How does a protein grip a surface where acidic side chains crowd beside small greasy patches? Carboxylates are costly to pull out of water unless they find polar partners, while hydrophobic groups need close packing. This site on a (2Fe-2S)-binding protein from Alicyclobacillus poses both problems to a nanobody.

Target sequence: MSWTKVASLSEVPVGAMKQVTIDDLDIAIYHTDQGFYATSDVCTHASAFLTDGKLVGCIVECPKHGGKFNVTNGEPTAFPCVIPVETFPIEMRNDEIWVEA

Starting nanobody: QVQLQESGGGLVQPGGSLRLSCAASGFTFSHYYLNWVRQAPGEGREWVSSIRLLNGTTYYADSVKGRFTIARDNVKNTLYLLMDSLKSDDTAVYYCARSNPGAFYDLLFFRSWGQGTQVTVSS

Modelled complex:
């Protein structure tokens, strides 16, 4: 596993999320009021990307079937999602966003 | 570059056994799943089995559960599929594939594939 620069801070303002891809891993990065978080972008319940859904605070809602996850720890917070999404270490280095995958 | 190369296919009689291998290279150990997927003549691709590289958790399609075993050799960086009690329905090209995490067997998320190895089960 290694650290990769995936975006600049200006690309992901507070409240936004962005899909980034590292060697075929589709990763969602989230800029919340509590900081940056990263999870797999692949919803564990449905064939969907979380970044196509909605982010409210630290809760992301899958665009299919209304499943929700806490982005800080990957845990599902609303049925029908029962399997957590994987999380990734993420750091802001100056104006750069870096993910370890 | 990611390279996945299957081997070990062949002709076997019903009730027989076969072990497939997939040599994996060109990527570091990470959050990926490695998978076996098969395609019978004239059919779509069917997910068979997966293993989560981070912790070794395994998953099986109902059609093969109890008959097939997926395993990984970390020293040789090789994925295996041990197939027992083979039936004619198991005749297919078997592919090794690397996918995104999430234990989700939707082939949309299977981005790197081997060339396949033919398994033929017939008397």
């Amino acid at each position: 596993m290694s650290w990769t620069k995936v975006a600049s801070l200006s690309e992901v303002p507070v409240g936004a999320m962005k899909q980034v891809t590292i060697d075929d891993l589709d990763i969602a990065i989230y800029h919340t009021d509590q900081g940056f978080y990263a999870t797999s972008d692949v919803c564990t319940h449905a064939s969907a990307f979380l970044t196509d859904g909605k982010l409210v605070g630290c809760i992301v809602e899958c665009p299919k079937h209304g499943g929700k996850f806490n982005v800080t720890n990957g845990e599902p917070t609303a049925f029908p999602c029962v399997i957590p999404v994987e999380t990734f270490p993420i750091e802001m280095r100056n104006d750069e966003i870096w993910v370890e995958a | 570059q990611v390279q996945l190369q299957e081997s070990g296919g062949g002709l076997v009689q019903p009730g027989g056994s076969l072990r497939l291998s997939c040599a994996a290279s060109g990527f570091t150990f990470s959050h990926y799943y490695l998978n076996w997927v098969r395609q019978a003549p004239g059919e779509g691709r069917e997910w068979v089995s997966s293993i989560r590289l981070l912790n070794g958790t395994t998953y099986y399609a109902d059609s093969v559960k109890g008959r097939f075993t997926i395993a990984r050799d970390n020293v040789k960086n090789t994925l295996y599929l041990l197939m027992d009690s083979l039936k004619s329905d198991d005749t297919a090209v078997y592919y090794c594939a690397r996918s995104n995490p999430g234990a989700f067997y939707d082939l949309l998320f299977f981005r790197s594939w081997g060339q396949g190895t033919q398994v033929t089960v017939s008397s």

Every structure and every shift in binding here comes from computation, not experiment. Residues are numbered sequentially along each chain, without an antibody scheme. Each step changes the nanobody, starting from the best design so far, and only improvements are kept.

What does Y32F do in CDR1, where Tyr32 rests against target Leu25 and hydrogen-bonds to the backbone and side chain of target Asp23?

Prediction: The change is expected to hurt, and no reliable binding pose emerges. Phenylalanine keeps the ring, so the missing hydroxyl is the likely cause.

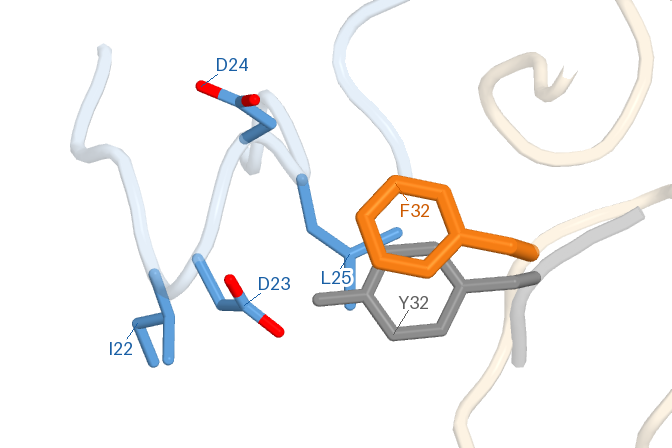
Y32F near target Asp23 and Leu25, with the old side chain gray, the new one orange and target residues blue. Here and below, any dashes link polar atoms that lie close in one sampled model; the text counts only contacts that most of the models share.

What about F29Y/R98Q/L108W/F109I? In CDR3, Arg98 forms salt bridges with target Asp23 and Asp24, Leu108 grazes target Ser47, and Phe109 covers target Val42, Ser47 and Phe49. Phe29 in CDR1 has no lasting contact.

Prediction: Predicted affinity is far lower, and the pose is uncertain. Losing a charge and an aromatic contact could both matter, but neither is isolated.

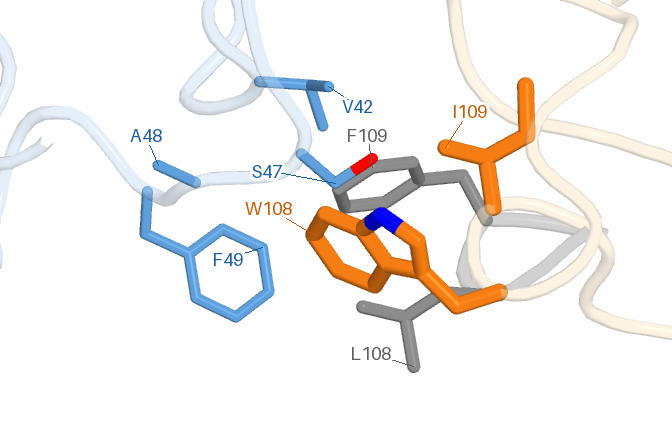
F109I and L108W near target Val42, Ser47 and Phe49.

How does the conservative set L54I/R98K/F109L/S112T fare? It alters Arg98 and Phe109 again, along with CDR2's Leu54, which brushes target Met1 and Glu86, and CDR3's Ser112, which hydrogen-bonds to target Asp24.

Prediction: It underperforms badly in silico, with no dependable pose. Charge is preserved, so side-chain shape probably matters somewhere in this set.

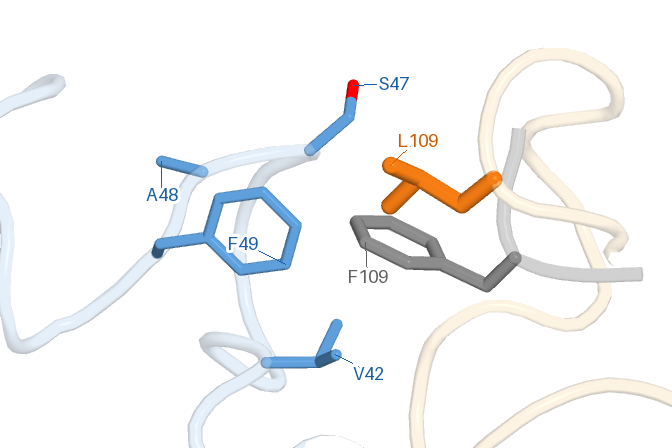
F109L near target Val42, Ser47 and Phe49.

What follows from S30W/N100W/F109M/S112Y? Besides Phe109 and Ser112, this replaces CDR1's Ser30, which touches target Met1, and CDR3's Asn100, which hydrogen-bonds to the target backbone at Asp24 and Asp26 and contacts Leu25 and Val42.

Prediction: A much weaker binder is expected, and its placement is unresolved. The bulky new rings may crowd the interface.

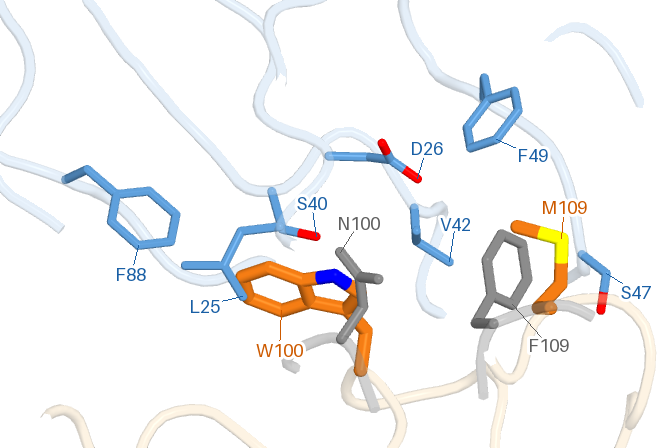
N100W and F109M near target Leu25, Asp26, Val42 and Phe49.

And N100Q alone, which lengthens that backbone-binding amide by one methylene?

Prediction: Predicted affinity is higher, and the change is kept. Gln100 retains the old contacts and also packs against target Asp26 and hydrogen-bonds to its side chain, probably thanks to the added reach. Binder His31 gains contact with target Leu25.

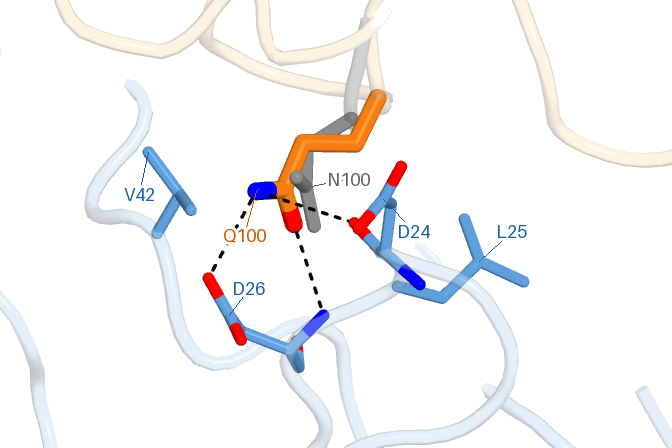
N100Q near target Asp24, Leu25, Asp26 and Val42.

Where does H31Y/G102I/D106Y/R111H lead? His31 in CDR1 touches target Leu25 and Phe88 and hydrogen-bonds to Glu86. In CDR3, Gly102 skims target Val42 and Cys43, Asp106 hydrogen-bonds to target Ser47, and Arg111 lies against target Asp24 while pairing with Asp26.

Prediction: The predicted loss is large, with no trustworthy pose. Giving up a salt bridge or crowding the loop could explain it.

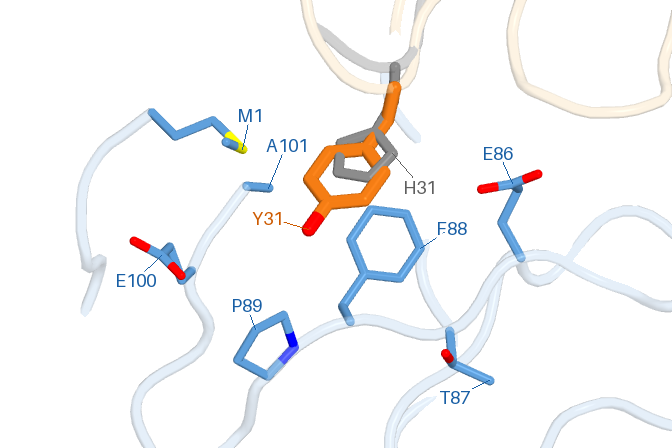
H31Y near target Met1, Glu86 and Phe88.

What of S30R/Y32G/A103R/R111K? Ser30, Tyr32 and Arg111 meet target Met1, Asp23 and Asp26 respectively, while Ala103 in CDR3 just reaches target Val42.

Prediction: This step is expected to hurt greatly, and the model settles on no pose. Extra positive charge apparently cannot offset the other effects, which include losing Tyr32.

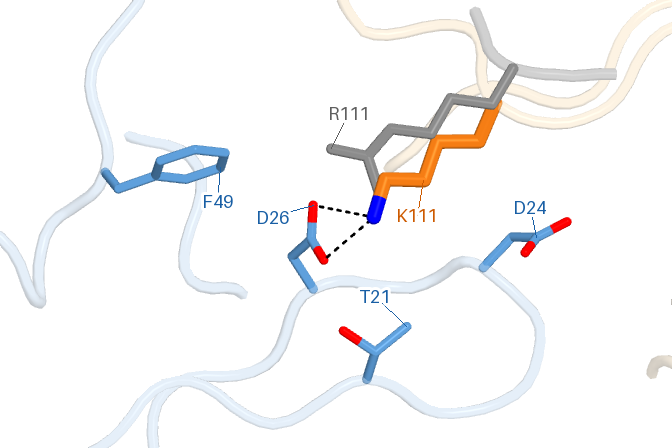
R111K near target Asp24 and Asp26.

How does F29S/H31Y/A103L/L108E compare? His31 contacts target Leu25, Glu86 and Phe88, Ala103 grazes target Val42, and neither Phe29 nor Leu108 has a steady partner.

Prediction: A much stronger binder is expected, and all four changes carry forward. Tyr31 nestles among target Met1, Leu25, Glu86, Phe88 and Ala101, a patch that Ser29 lightly touches. Leu103 lies along target Thr44, His45 and Ala46, and Glu108 hydrogen-bonds to target Ser47. Broader packing is a plausible reason, though no single change can claim it. H31Y also appears in an earlier losing set, so a group's result says little about each member.

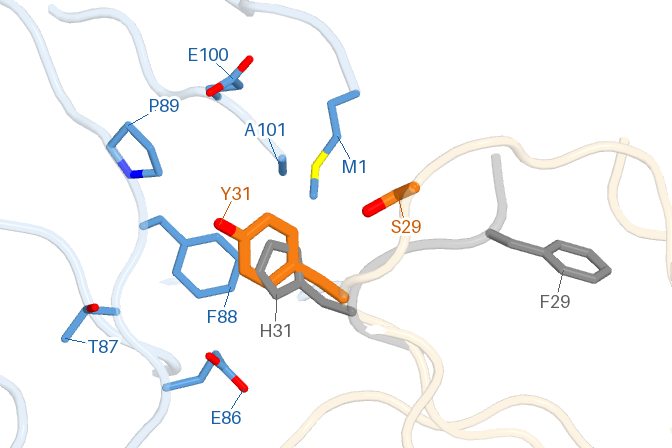
H31Y and F29S near target Met1, Glu86, Phe88 and Ala101.

What does Y105W do at a CDR3 position with no persistent target contact?

Prediction: Predicted affinity is about the same, so Tyr105 stays. Tryptophan finds no partner either, which likely explains the indifference.

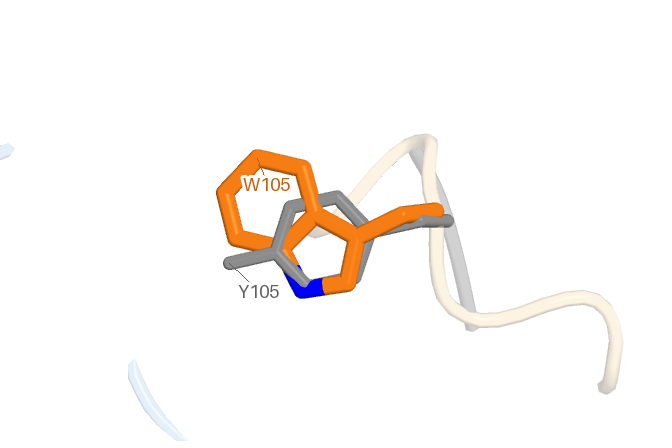
Y105W, with no target residue close enough to draw.

What happens with Q100L, given that Gln100 touches target Leu25 and Val42 and hydrogen-bonds to Asp26?

Prediction: Predicted affinity is much lower. Leu100 touches only target Leu25, and binder Tyr32 and Arg98 lose hydrogen bonds to target Asp23. This position seems to need a polar tip.

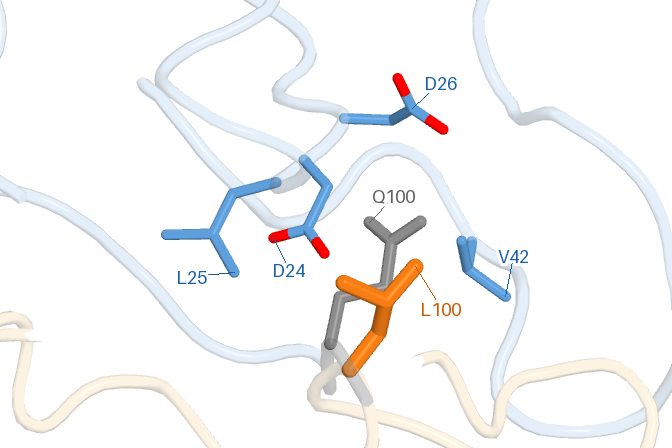
Q100L near target Leu25, Asp26 and Val42.

What about Y32G by itself, at the residue that meets target Asp23 and Leu25?

Prediction: It brings a large predicted loss. Gly32 has no stable contact, and Arg98 loses its hold on target Asp23, despite some new packing elsewhere. Tyrosine may help organize its neighbors.

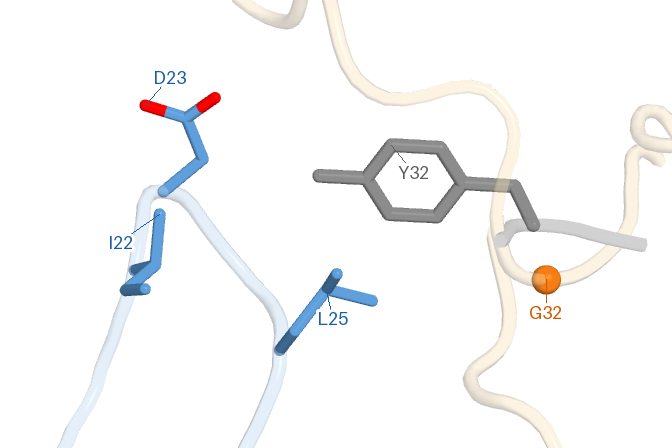
Y32G near target Ile22, Asp23 and Leu25.

And Y32M, which offers the same target residues a flexible hydrophobic chain?

Prediction: It too underperforms severely in silico. Met32 keeps contact with target Leu25, but neither it nor Arg98 bonds to target Asp23. With the milder loss for phenylalanine, this suggests that both ring and hydroxyl contribute.

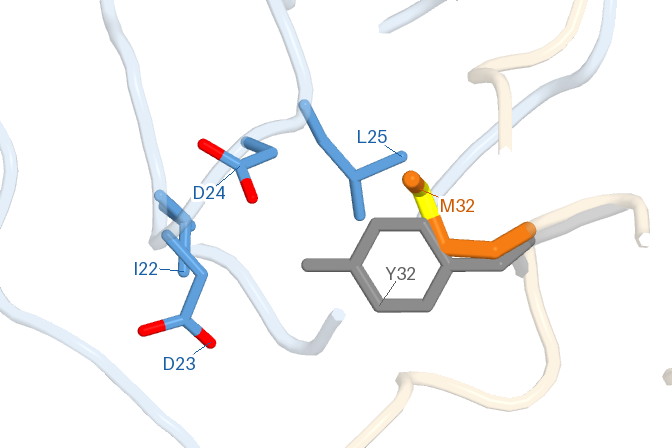
Y32M near target Asp23 and Leu25.

How does S30G fare, with Ser30 now only brushing target Met1?

Prediction: A weaker binder is expected. Gly30 keeps that faint contact, but Tyr32 and Arg98 lose their bonds to the backbone of target Asp23, and Tyr32 gains one to target Asp24. Glycine may loosen CDR1.

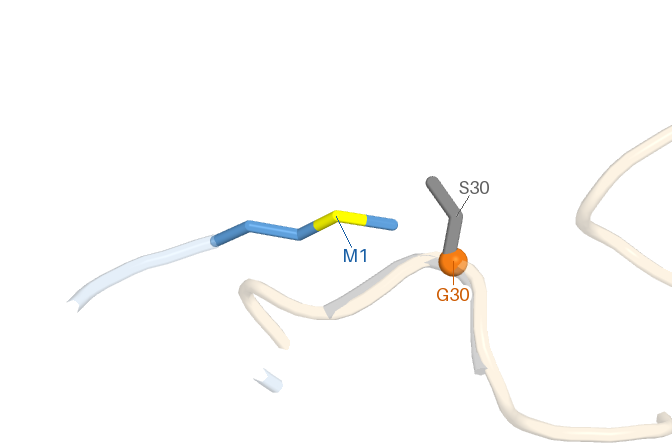
S30G near target Met1.

What comes of T28G/S30D/R98T/R111E? Thr28 and Ser30 in CDR1 skim target Met1, while the two arginines pair with target Asp23, Asp24 and Asp26.

Prediction: Predicted affinity is far lower, without a credible pose. Removing positive charges and adding negative ones probably repels the acidic patch.

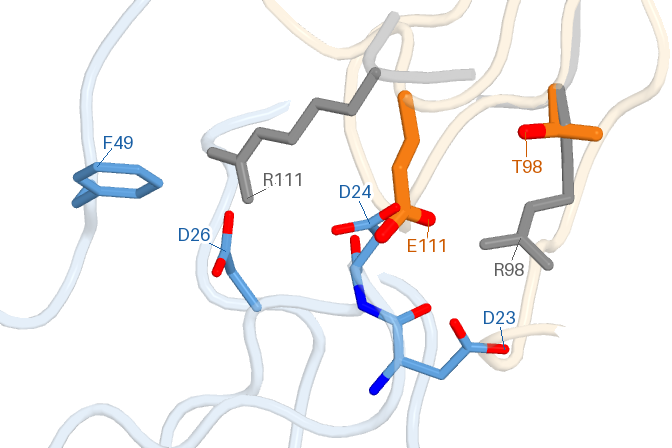
R98T and R111E laid onto the earlier design's pose, near target Asp23, Asp24 and Asp26.

What does D106L do where Asp106 hydrogen-bonds to target Ser47?

Prediction: It is expected to hurt. Leu106 rests against that serine instead, Leu103 leaves target Ala46, and Tyr32 and Arg98 release the backbone of target Asp23. New contacts form with target Met1 and Asp24, so the cost may lie in a wider shift of the interface.

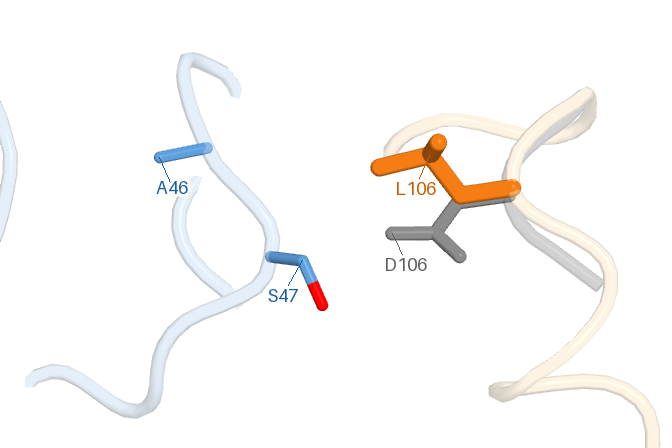
D106L near target Ala46 and Ser47.

What about L54I/P101Y/L103T/S112N? In CDR3, Pro101 contacts target Glu86 and bonds through its backbone to target Ser40, while Leu103 covers target Thr44 to Ala46. Leu54 and Ser112 make only glancing contacts.

Prediction: A large predicted loss follows, and the pose is undetermined. Replacing the rigid proline or shrinking the leucine may be responsible.

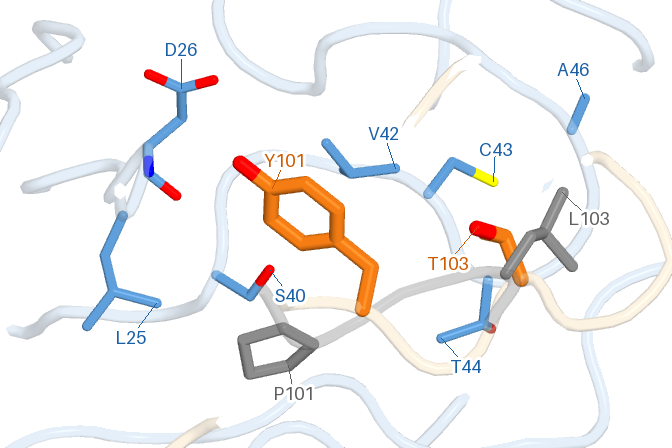
P101Y and L103T near target Ser40, Val42, Thr44 and Ala46.

What is the effect of R111S, where Arg111 leans on target Asp24 and forms a salt bridge with Asp26?

Prediction: Predicted affinity is lower. Ser111 hydrogen-bonds to target Asp24, but the salt bridge goes, as do the bonds from Tyr32 and Arg98 to the backbone of target Asp23. A short neutral chain seems a poor substitute for arginine's reach and charge.

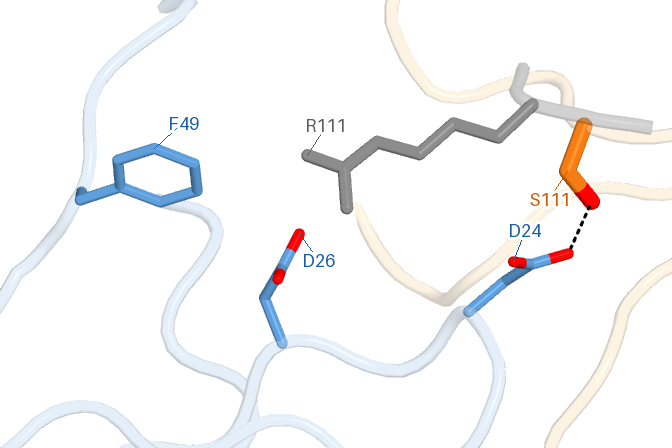
R111S near target Asp24, Asp26 and Phe49.

What does S99G do in CDR3, where Ser99 has no regular target contact?

Prediction: It outperforms the best design so far in silico and is kept. Gly99 has no partner either, while Leu103 gains contact with target Ser47 and Asp106 loses its bond there. These contacts do not clearly explain the gain, though glycine may let the loop settle differently.

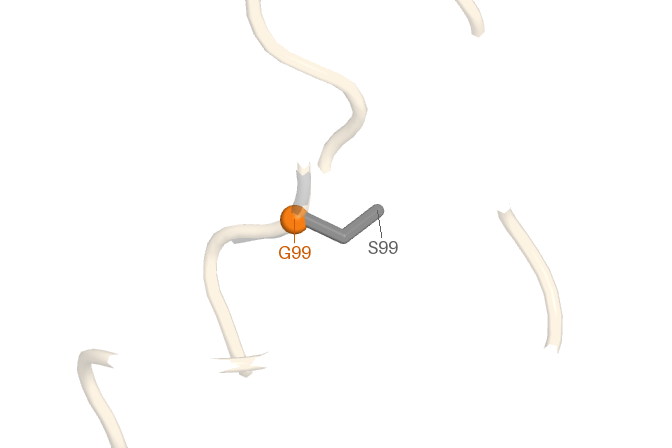
S99G, with no target residue close enough to draw.

The best design overall carries F29S/H31Y/S99G/N100Q/A103L/L108E. Its interface is confidently modelled, and its predicted affinity is far higher than at the start.

Final nanobody: QVQLQESGGGLVQPGGSLRLSCAASGFTSSYYYLNWVRQAPGEGREWVSSIRLLNGTTYYADSVKGRFTIARDNVKNTLYLLMDSLKSDDTAVYYCARGQPGLFYDLEFFRSWGQGTQVTVSS

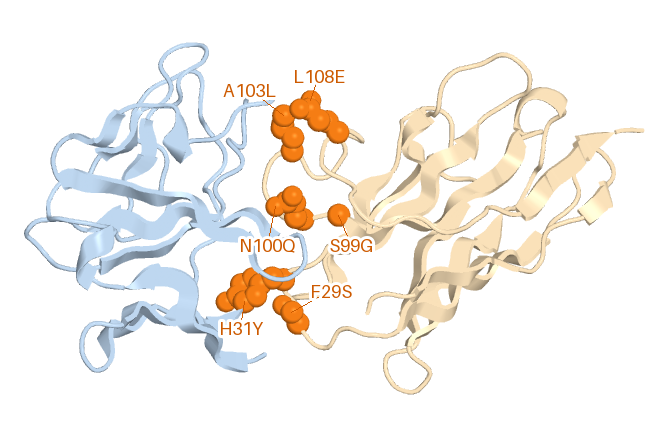
The final complex, with the target pale blue, the binder pale orange and side chains that differ from the start as orange spheres.

What, then, does this target want? At its Asp23, Asp24 and Asp26, the predictions favor a polar network from the binder: tyrosine at 32, glutamine at 100 and arginines at 98 and 111, with Ser112 alongside. Around it they favor aromatic or hydrophobic packing, with Tyr31 against target Leu25 and Phe88, Leu103 along target Thr44 to Ser47, and Phe109 over target Val42 and Phe49. Binder Arg52 and Pro101 meet target Glu86, and Glu108 bonds to target Ser47. Of these binder positions, only 32, 100 and 111 are tested singly, so the rest are less certain.

The predictions also favor glycine at binder position 99, serine at 30 and aspartate at 106. They disfavor replacing Tyr32, making position 100 hydrophobic, trading away the arginines that face the aspartates, and disturbing the hydrogen bonds to the backbone of target Asp23.